The target is an SRPBCC domain-containing protein from Roseibium sp.

Target sequence: MTLEKSVSIAVTSNAVFNALTSPQEIVKHFPFEAVTSDCREDGEITFQGAVNGVPFTDYGRITRFEPGKAFAYRYWSTNHGTERRPENELEVRYEIVAGQDQTHLKVVQDRISSPDYFDMMNTAWDHLLGALKQNLESRS

Starting binder: NKEIKEIIKILKAIKWFLYSLLRILQFFKKQNGGGSDDDKEEMDEIIKDVEDFLAEVEETEEEVKKIQ

In silico complex, binder last:
Amino acid sequence: MTLEKSVSIAVTSNAVFNALTSPQEIVKHFPFEAVTSDCREDGEITFQGAVNGVPFTDYGRITRFEPGKAFAYRYWSTNHGTERRPENELEVRYEIVAGQDQTHLKVVQDRISSPDYFDMMNTAWDHLLGALKQNLESRS
Amino acid sequence: NKEIKEIIKILKAIKWFLYSLLRILQFFKKQNGGGSDDDKEEMDEIIKDVEDFLAEVEETEEEVKKIQ
């Protein structure tokens, strides 16, 4: 299953790109406590956090890293209940298009195998993108 | 046996869903610190129910593994 959402944000495309790719920015907008990233295509990206003191790690490989335009990764999480294998990975893809007064952001989450997880993320992405918009627009 | 392995797989899938749901609920609770007191209490009750169910799923998984 594939999920797709879009939002328009009144900031530059580079500001959106940095919010999605910079480790210090990601922790402000997404449910992670720490991020490490090679910040390049075919590089590694790792997301870490805890839920009620139980640690998790999401292990990713960056598949697109185009400043101001695109960012994508394949990942697997310690809390997926699966073996760490390519067929058990999910994918997140961001596409960024600069407009005159706003930047258009599209997110795609792919390889979702559970209808219940799809429904949860379908709502969660609306809130995540709304919060991202609010956070970035309030800086100005 | 094959049936027990399938039951464990189902329990792991439920556990993954509940864990992911809890990550999201707790994140939005932190982001919505300005919400009404009734909304915060309702969110806390939902989070508690998810935590309790996750603990039951984990306990059931361990019991089923003992049979294997």

Every structure here, and every gain, loss or tie, is a computed estimate rather than a measurement.

Round 1 makes three binder mutations, W16→N, F17→R and F28→Q, and the predicted loss is large. All three sit on helix 1. In the parent sequence, W16 lies against target N79, H80, L90 and Y117 and hydrogen-bonds to H80, F17 covers target D116, Y117 and M120, and F28 meets target A124, H127 and L128. The mutant cannot be placed reliably on the target. Trading three aromatic rings for polar groups probably removes too much nonpolar surface, though we cannot say which ring matters.

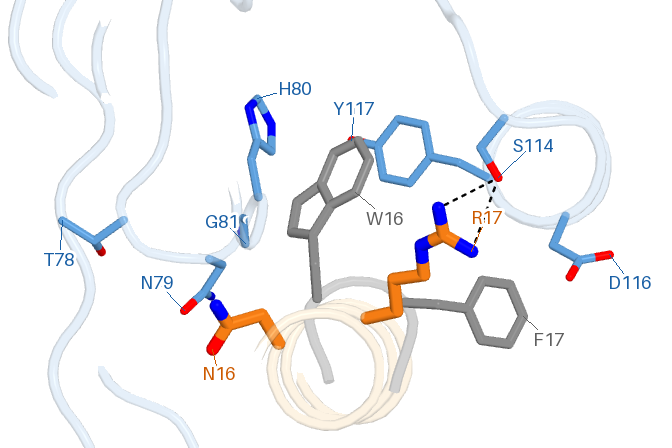
W16→N and F17→R near target N79, H80, D116 and Y117, with old side chains in gray, new ones in orange and target residues in blue. The close-ups each come from a single predicted structure, whose polar contacts are dashed; the description keeps to bonds found in a majority of the models.

Round 2 tries W16→A alone, and the ranking holds about level. Alanine only grazes target N79, H80 and G81. The hydrogen bond disappears, and binder Y19 and S20 lose touch with target N79 and Y117, respectively. Despite its broad footprint, the tryptophan seems to contribute little overall. The parent sequence stays.

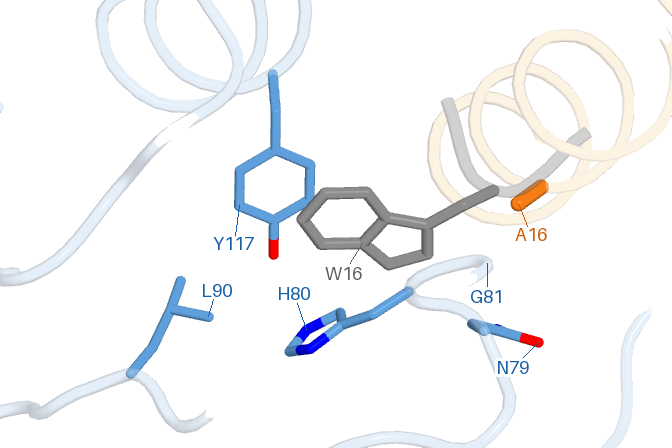
W16→A beside target N79, H80, L90 and Y117.

In round 3, L22→E, R23→A and F28→H together rank far worse. L22 and R23 both rest on target V51, while R23 also reaches target F56 and forms a salt bridge with target D58. No dependable complex emerges. Placing a charge by the valine, deleting the salt bridge and making the ring at 28 more polar could each be costly.

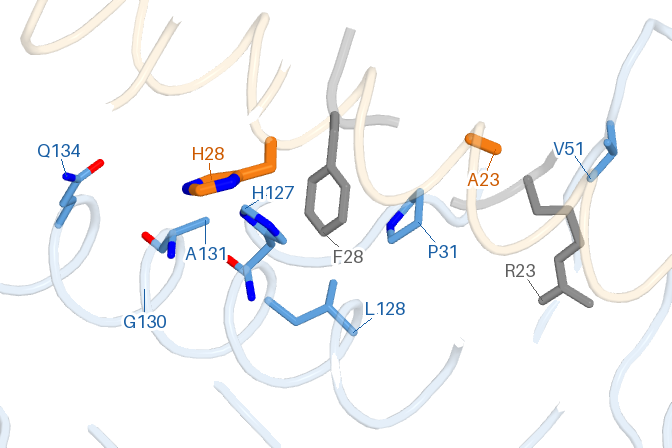
F28→H and R23→A, with target P31, V51, H127 and L128.

Round 4 tests F28→Y, which gives a predicted loss. The mutation adds just a hydroxyl to the ring lying against target A124, H127 and L128, yet the binder's position becomes uncertain. Perhaps this largely nonpolar patch offers the hydroxyl too little room, or no partner to replace the water it sheds.

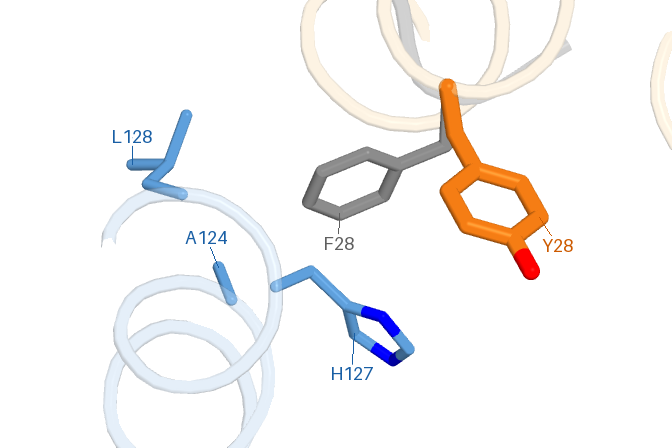
F28→Y next to target A124, H127 and L128.

Round 5 combines S20→G, L21→M and F27→L, for a large predicted loss. In the parent sequence, S20 touches target Y117 and M120, L21 touches M120, and F27 spreads across target H29, F30, P31 and L128. The mutant has no trustworthy placement. Glycine tends to destabilize a helix and leucine covers less than phenylalanine, but their effects cannot be separated here.

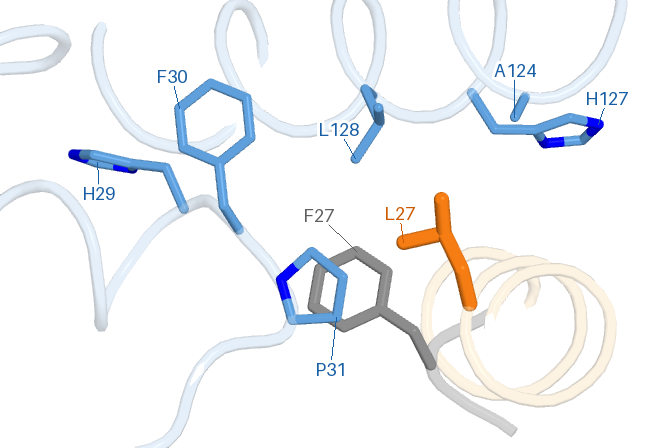
F27→L among target H29, F30, P31 and L128.

With I24→A in round 6, the design ranks far worse. Isoleucine sits against M120 and A124 on a target helix, and with alanine there is no convincing model of the complex. Since alanine is comfortable in helices, the likelier cause is a gap left in the hydrophobic interface.

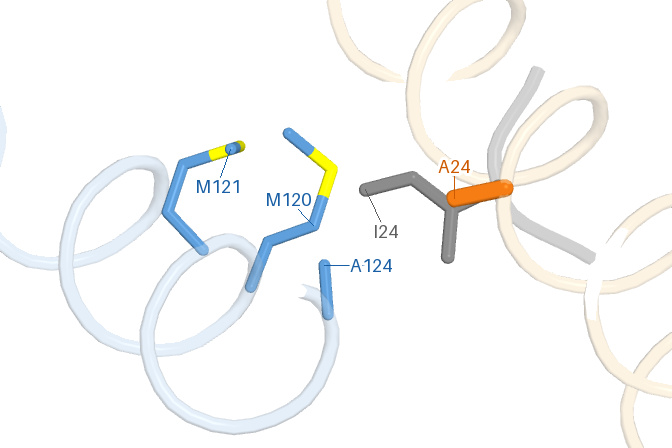
I24→A facing target M120, M121 and A124.

Round 7 introduces Y19→Q, with essentially no predicted change. Tyrosine touches target V51, V54 and N79, whereas glutamine keeps only N79. The ring appears dispensable, and the starting binder remains the parent sequence.

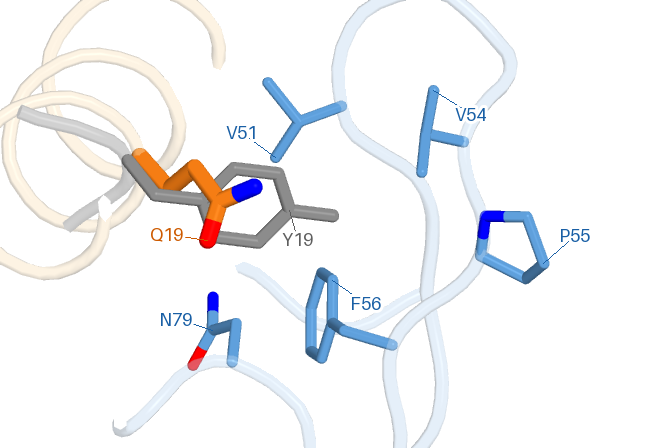
Y19→Q near target V51, V54 and N79.

Round 8 pairs S20→D with R23→K and yields a predicted gain. Aspartate gives up serine's contact with target M120 but hydrogen-bonds to target Y117, whose hydroxyl is a natural donor for a carboxylate. Lysine still lies along target V51 and F56, and in this model it hydrogen-bonds to target N79 in place of the salt bridge to D58. Binder I24 loses contact with M120. The new polar pairings may explain the gain, though neither mutation can be credited alone. Both enter the parent sequence.

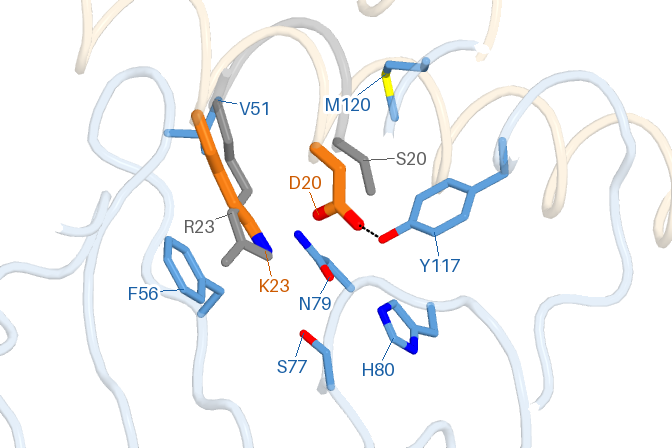
R23→K and S20→D, with target V51, F56, N79 and Y117.

In round 9, Y19→I ranks better. Isoleucine touches target V51 and N79, just as tyrosine does in the current parent sequence. The visible difference is next door, where binder D20 gains a hydrogen bond to N79. A compact hydrophobic group may preserve the packing against valine while letting the aspartate settle closer. I19 is carried forward.

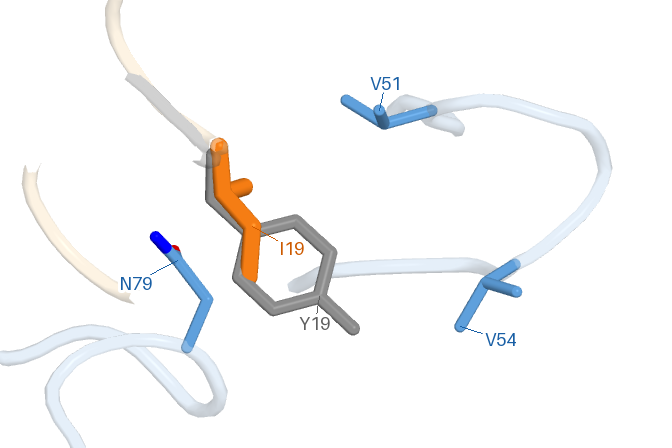
Y19→I beside target V51, V54 and N79.

Round 10 brings K12→R and Q31→E, and the result is a predicted loss. Arginine touches target G81 much as lysine does. At the other end of helix 1, Q31 hydrogen-bonds to the backbone of target K28, but glutamate merely brushes K28 and target N135. A carboxylate cannot donate a hydrogen bond as an amide can, although this pair does not establish that as the cause.

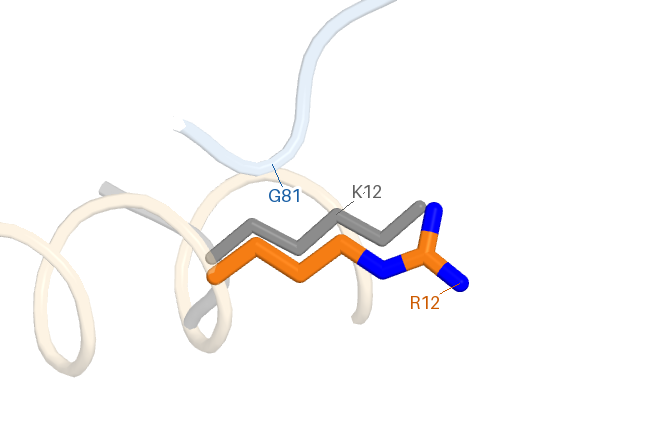
K12→R next to target G81.

Round 11 makes W16→A, F17→T and E51→N, and the combination ranks better. Alanine keeps only a contact with target H80, while threonine touches the same target D116, Y117 and M120 as phenylalanine. On helix 2, binder N51 hydrogen-bonds to target N52, which the glutamate merely touches in the parent sequence.

Elsewhere, binder D20 gains a hydrogen bond to H80, the tryptophan's former partner. Binder F28 picks up target A131, and binder F27 lets go of target L128. Smaller side chains may give D20 better access to the target loop, but W16→A alone is neutral in round 2, so the credit remains shared. All three mutations are kept.

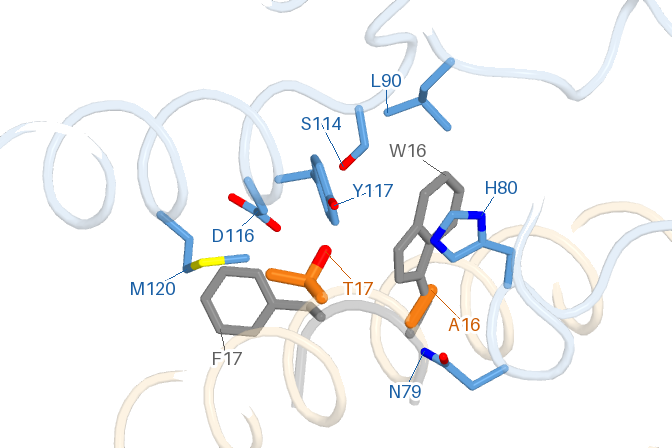
F17→T and W16→A, with target H80, D116, Y117 and M120.

For round 12, F28→L, Q31→E and G33→A leave the ranking about where it is. Leucine keeps target H127 but loses L128 and A131, and binder I24 and F27 now touch L128 instead. E31 trades the backbone bond to target K28 for a hydrogen bond to target N135, so glutamate can find a partner here. Loop position 33 makes no lasting contact either way. These exchanges seem to balance, and the parent sequence is unchanged.

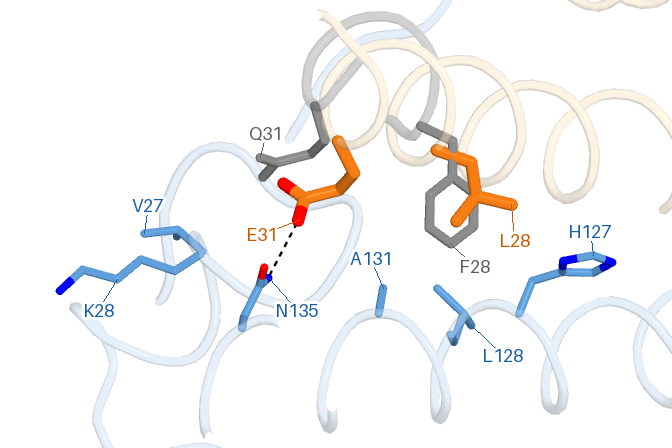
F28→L and Q31→E near target K28, H127, L128 and N135.

Round 13 tries A16→Q, D20→E and L21→M, producing a predicted loss. Q16 adds contact with target Y117, binder T17 gains a hydrogen bond to that residue's backbone, and M21 keeps target M120. However, E20 only leans on Y117 and M120, without aspartate's hydrogen bonds to target N79, H80 and Y117. Binder K23 also loses its bond to N79, and binder K12 leaves target G81. Glutamate has the same charge but is one carbon longer, which plausibly spoils the geometry, though the other mutations may contribute.

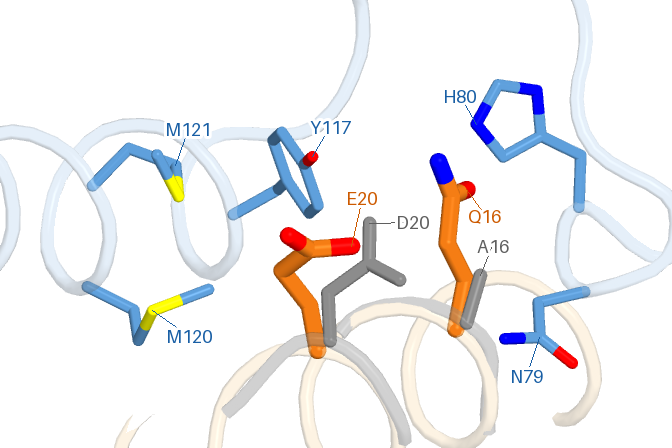
D20→E and A16→Q, with target N79, H80, Y117 and M120.

In round 14, the set Q26→N, F27→V and F28→M ranks worse. Q26 hydrogen-bonds to the backbone of target A50, which the shorter asparagine apparently cannot reach. V27 keeps target F30 and P31 and gains L128, but drops target K28 and H29. M28 retains only target H127. New contacts from binder I24 to L128, and from binder Q31 to target A131 and N135 as it leaves K28, do not appear to compensate.

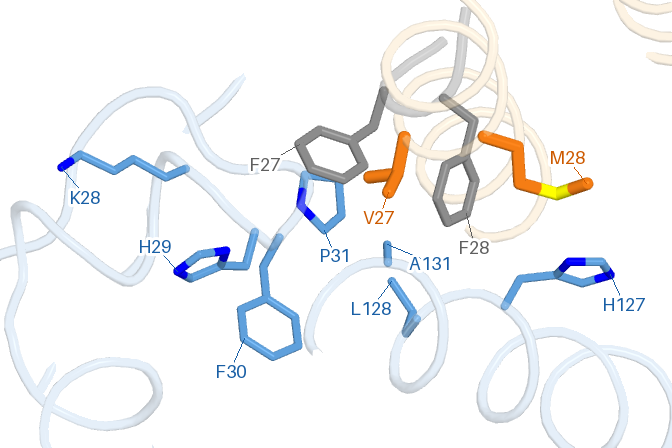
F27→V and F28→M among target H29, F30, P31 and H127.

Round 15 combines D20→S, Q26→A and F28→L, and a large predicted loss follows. Serine only skims target N79, Y117 and M120, so the aspartate's hydrogen bonds vanish, along with the one from binder K23 to N79. A26 loses target A50. Around L28, the contacts rearrange as in round 12, which makes the missing polar links the likelier cause.

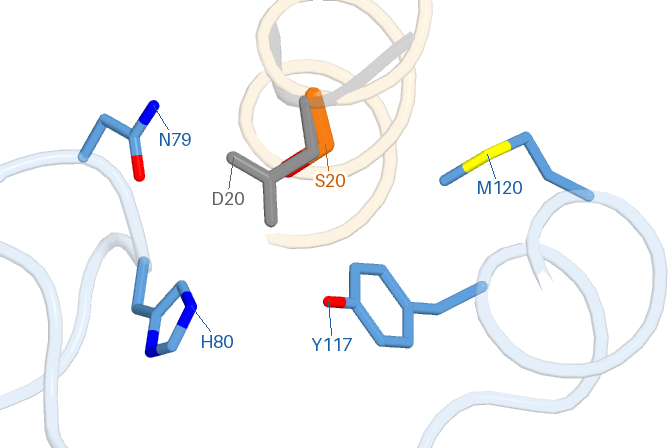
D20→S near target N79, H80, Y117 and M120.

Round 16 isolates F28→L and finds no appreciable predicted change. Leucine again touches only target H127, while binder I24 and F27 cover target L128 and binder Q31 bonds to target N135. A smaller hydrophobic residue seems sufficient when its neighbors fill in. This also points to D20→S, Q26→A or both as the source of the previous loss. The parent sequence keeps F28.

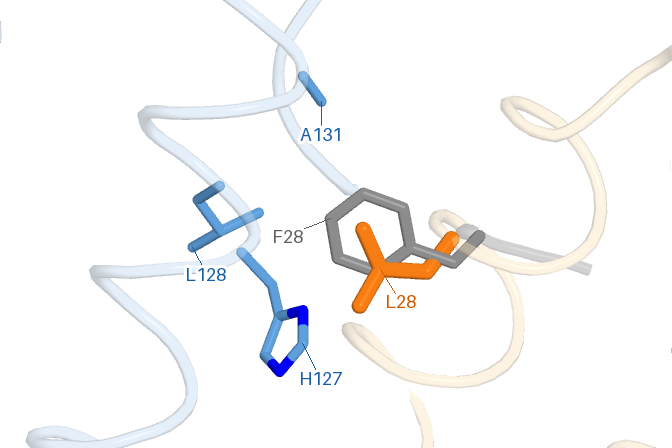
F28→L against target H127, L128 and A131.

Round 17 applies I24→V and D37→G, and the design ranks about the same. Valine preserves the contact with target A124, and position 37 on helix 2 has no stable contact before or after. Binder F27 gains target L128, while binder K23 loses target V51. Unlike alanine in round 6, on an earlier parent sequence, valine probably retains enough branched bulk to fill the space. Neither mutation is kept.

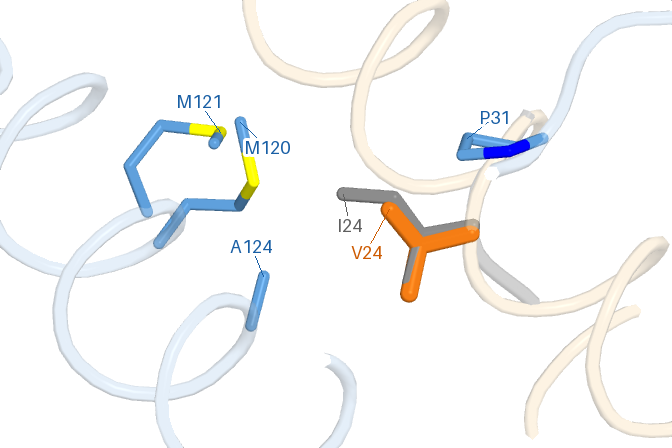
I24→V, with target P31, M120, M121 and A124.

The best design overall comes from round 11: NKEIKEIIKILKAIKATLIDLLKILQFFKKQNGGGSDDDKEEMDEIIKDVNDFLAEVEETEEEVKKIQ

It carries W16→A, F17→T, Y19→I, S20→D, R23→K and E51→N, ranks far better than the start, and has a confidently predicted interface. In its final model, binder K23 both hydrogen-bonds to target N79 and forms a salt bridge with target D58.

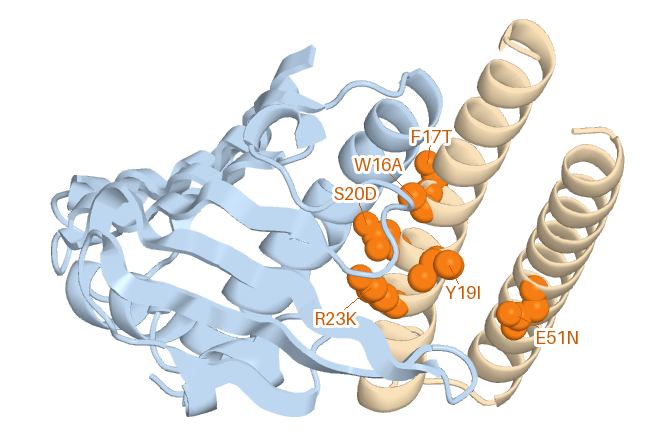
The final complex, with the target in pale blue, the binder in pale orange and side chains that differ from the start as orange spheres.

For this target, the predictions favor a helix that presents a polar cluster beside a hydrophobic patch. The cluster centers on aspartate at binder position 20, bonded to target N79, H80 and Y117, with lysine at 23 alongside. Nearby, they favor isoleucine at 19 against target V51, and small residues suffice at 16 and 17. The patch calls for isoleucine or valine at 24 against target A124, and phenylalanine or leucine at 28 against target H127.

With less direct evidence, the models support phenylalanine at 27 over target H29, F30 and P31, glutamine at 26 for the backbone of target A50, and asparagine at 51 for target N52. They argue against alanine at 24 and tyrosine at 28 and, judging from combined mutations, against swapping the aspartate at 20 for glutamate or serine.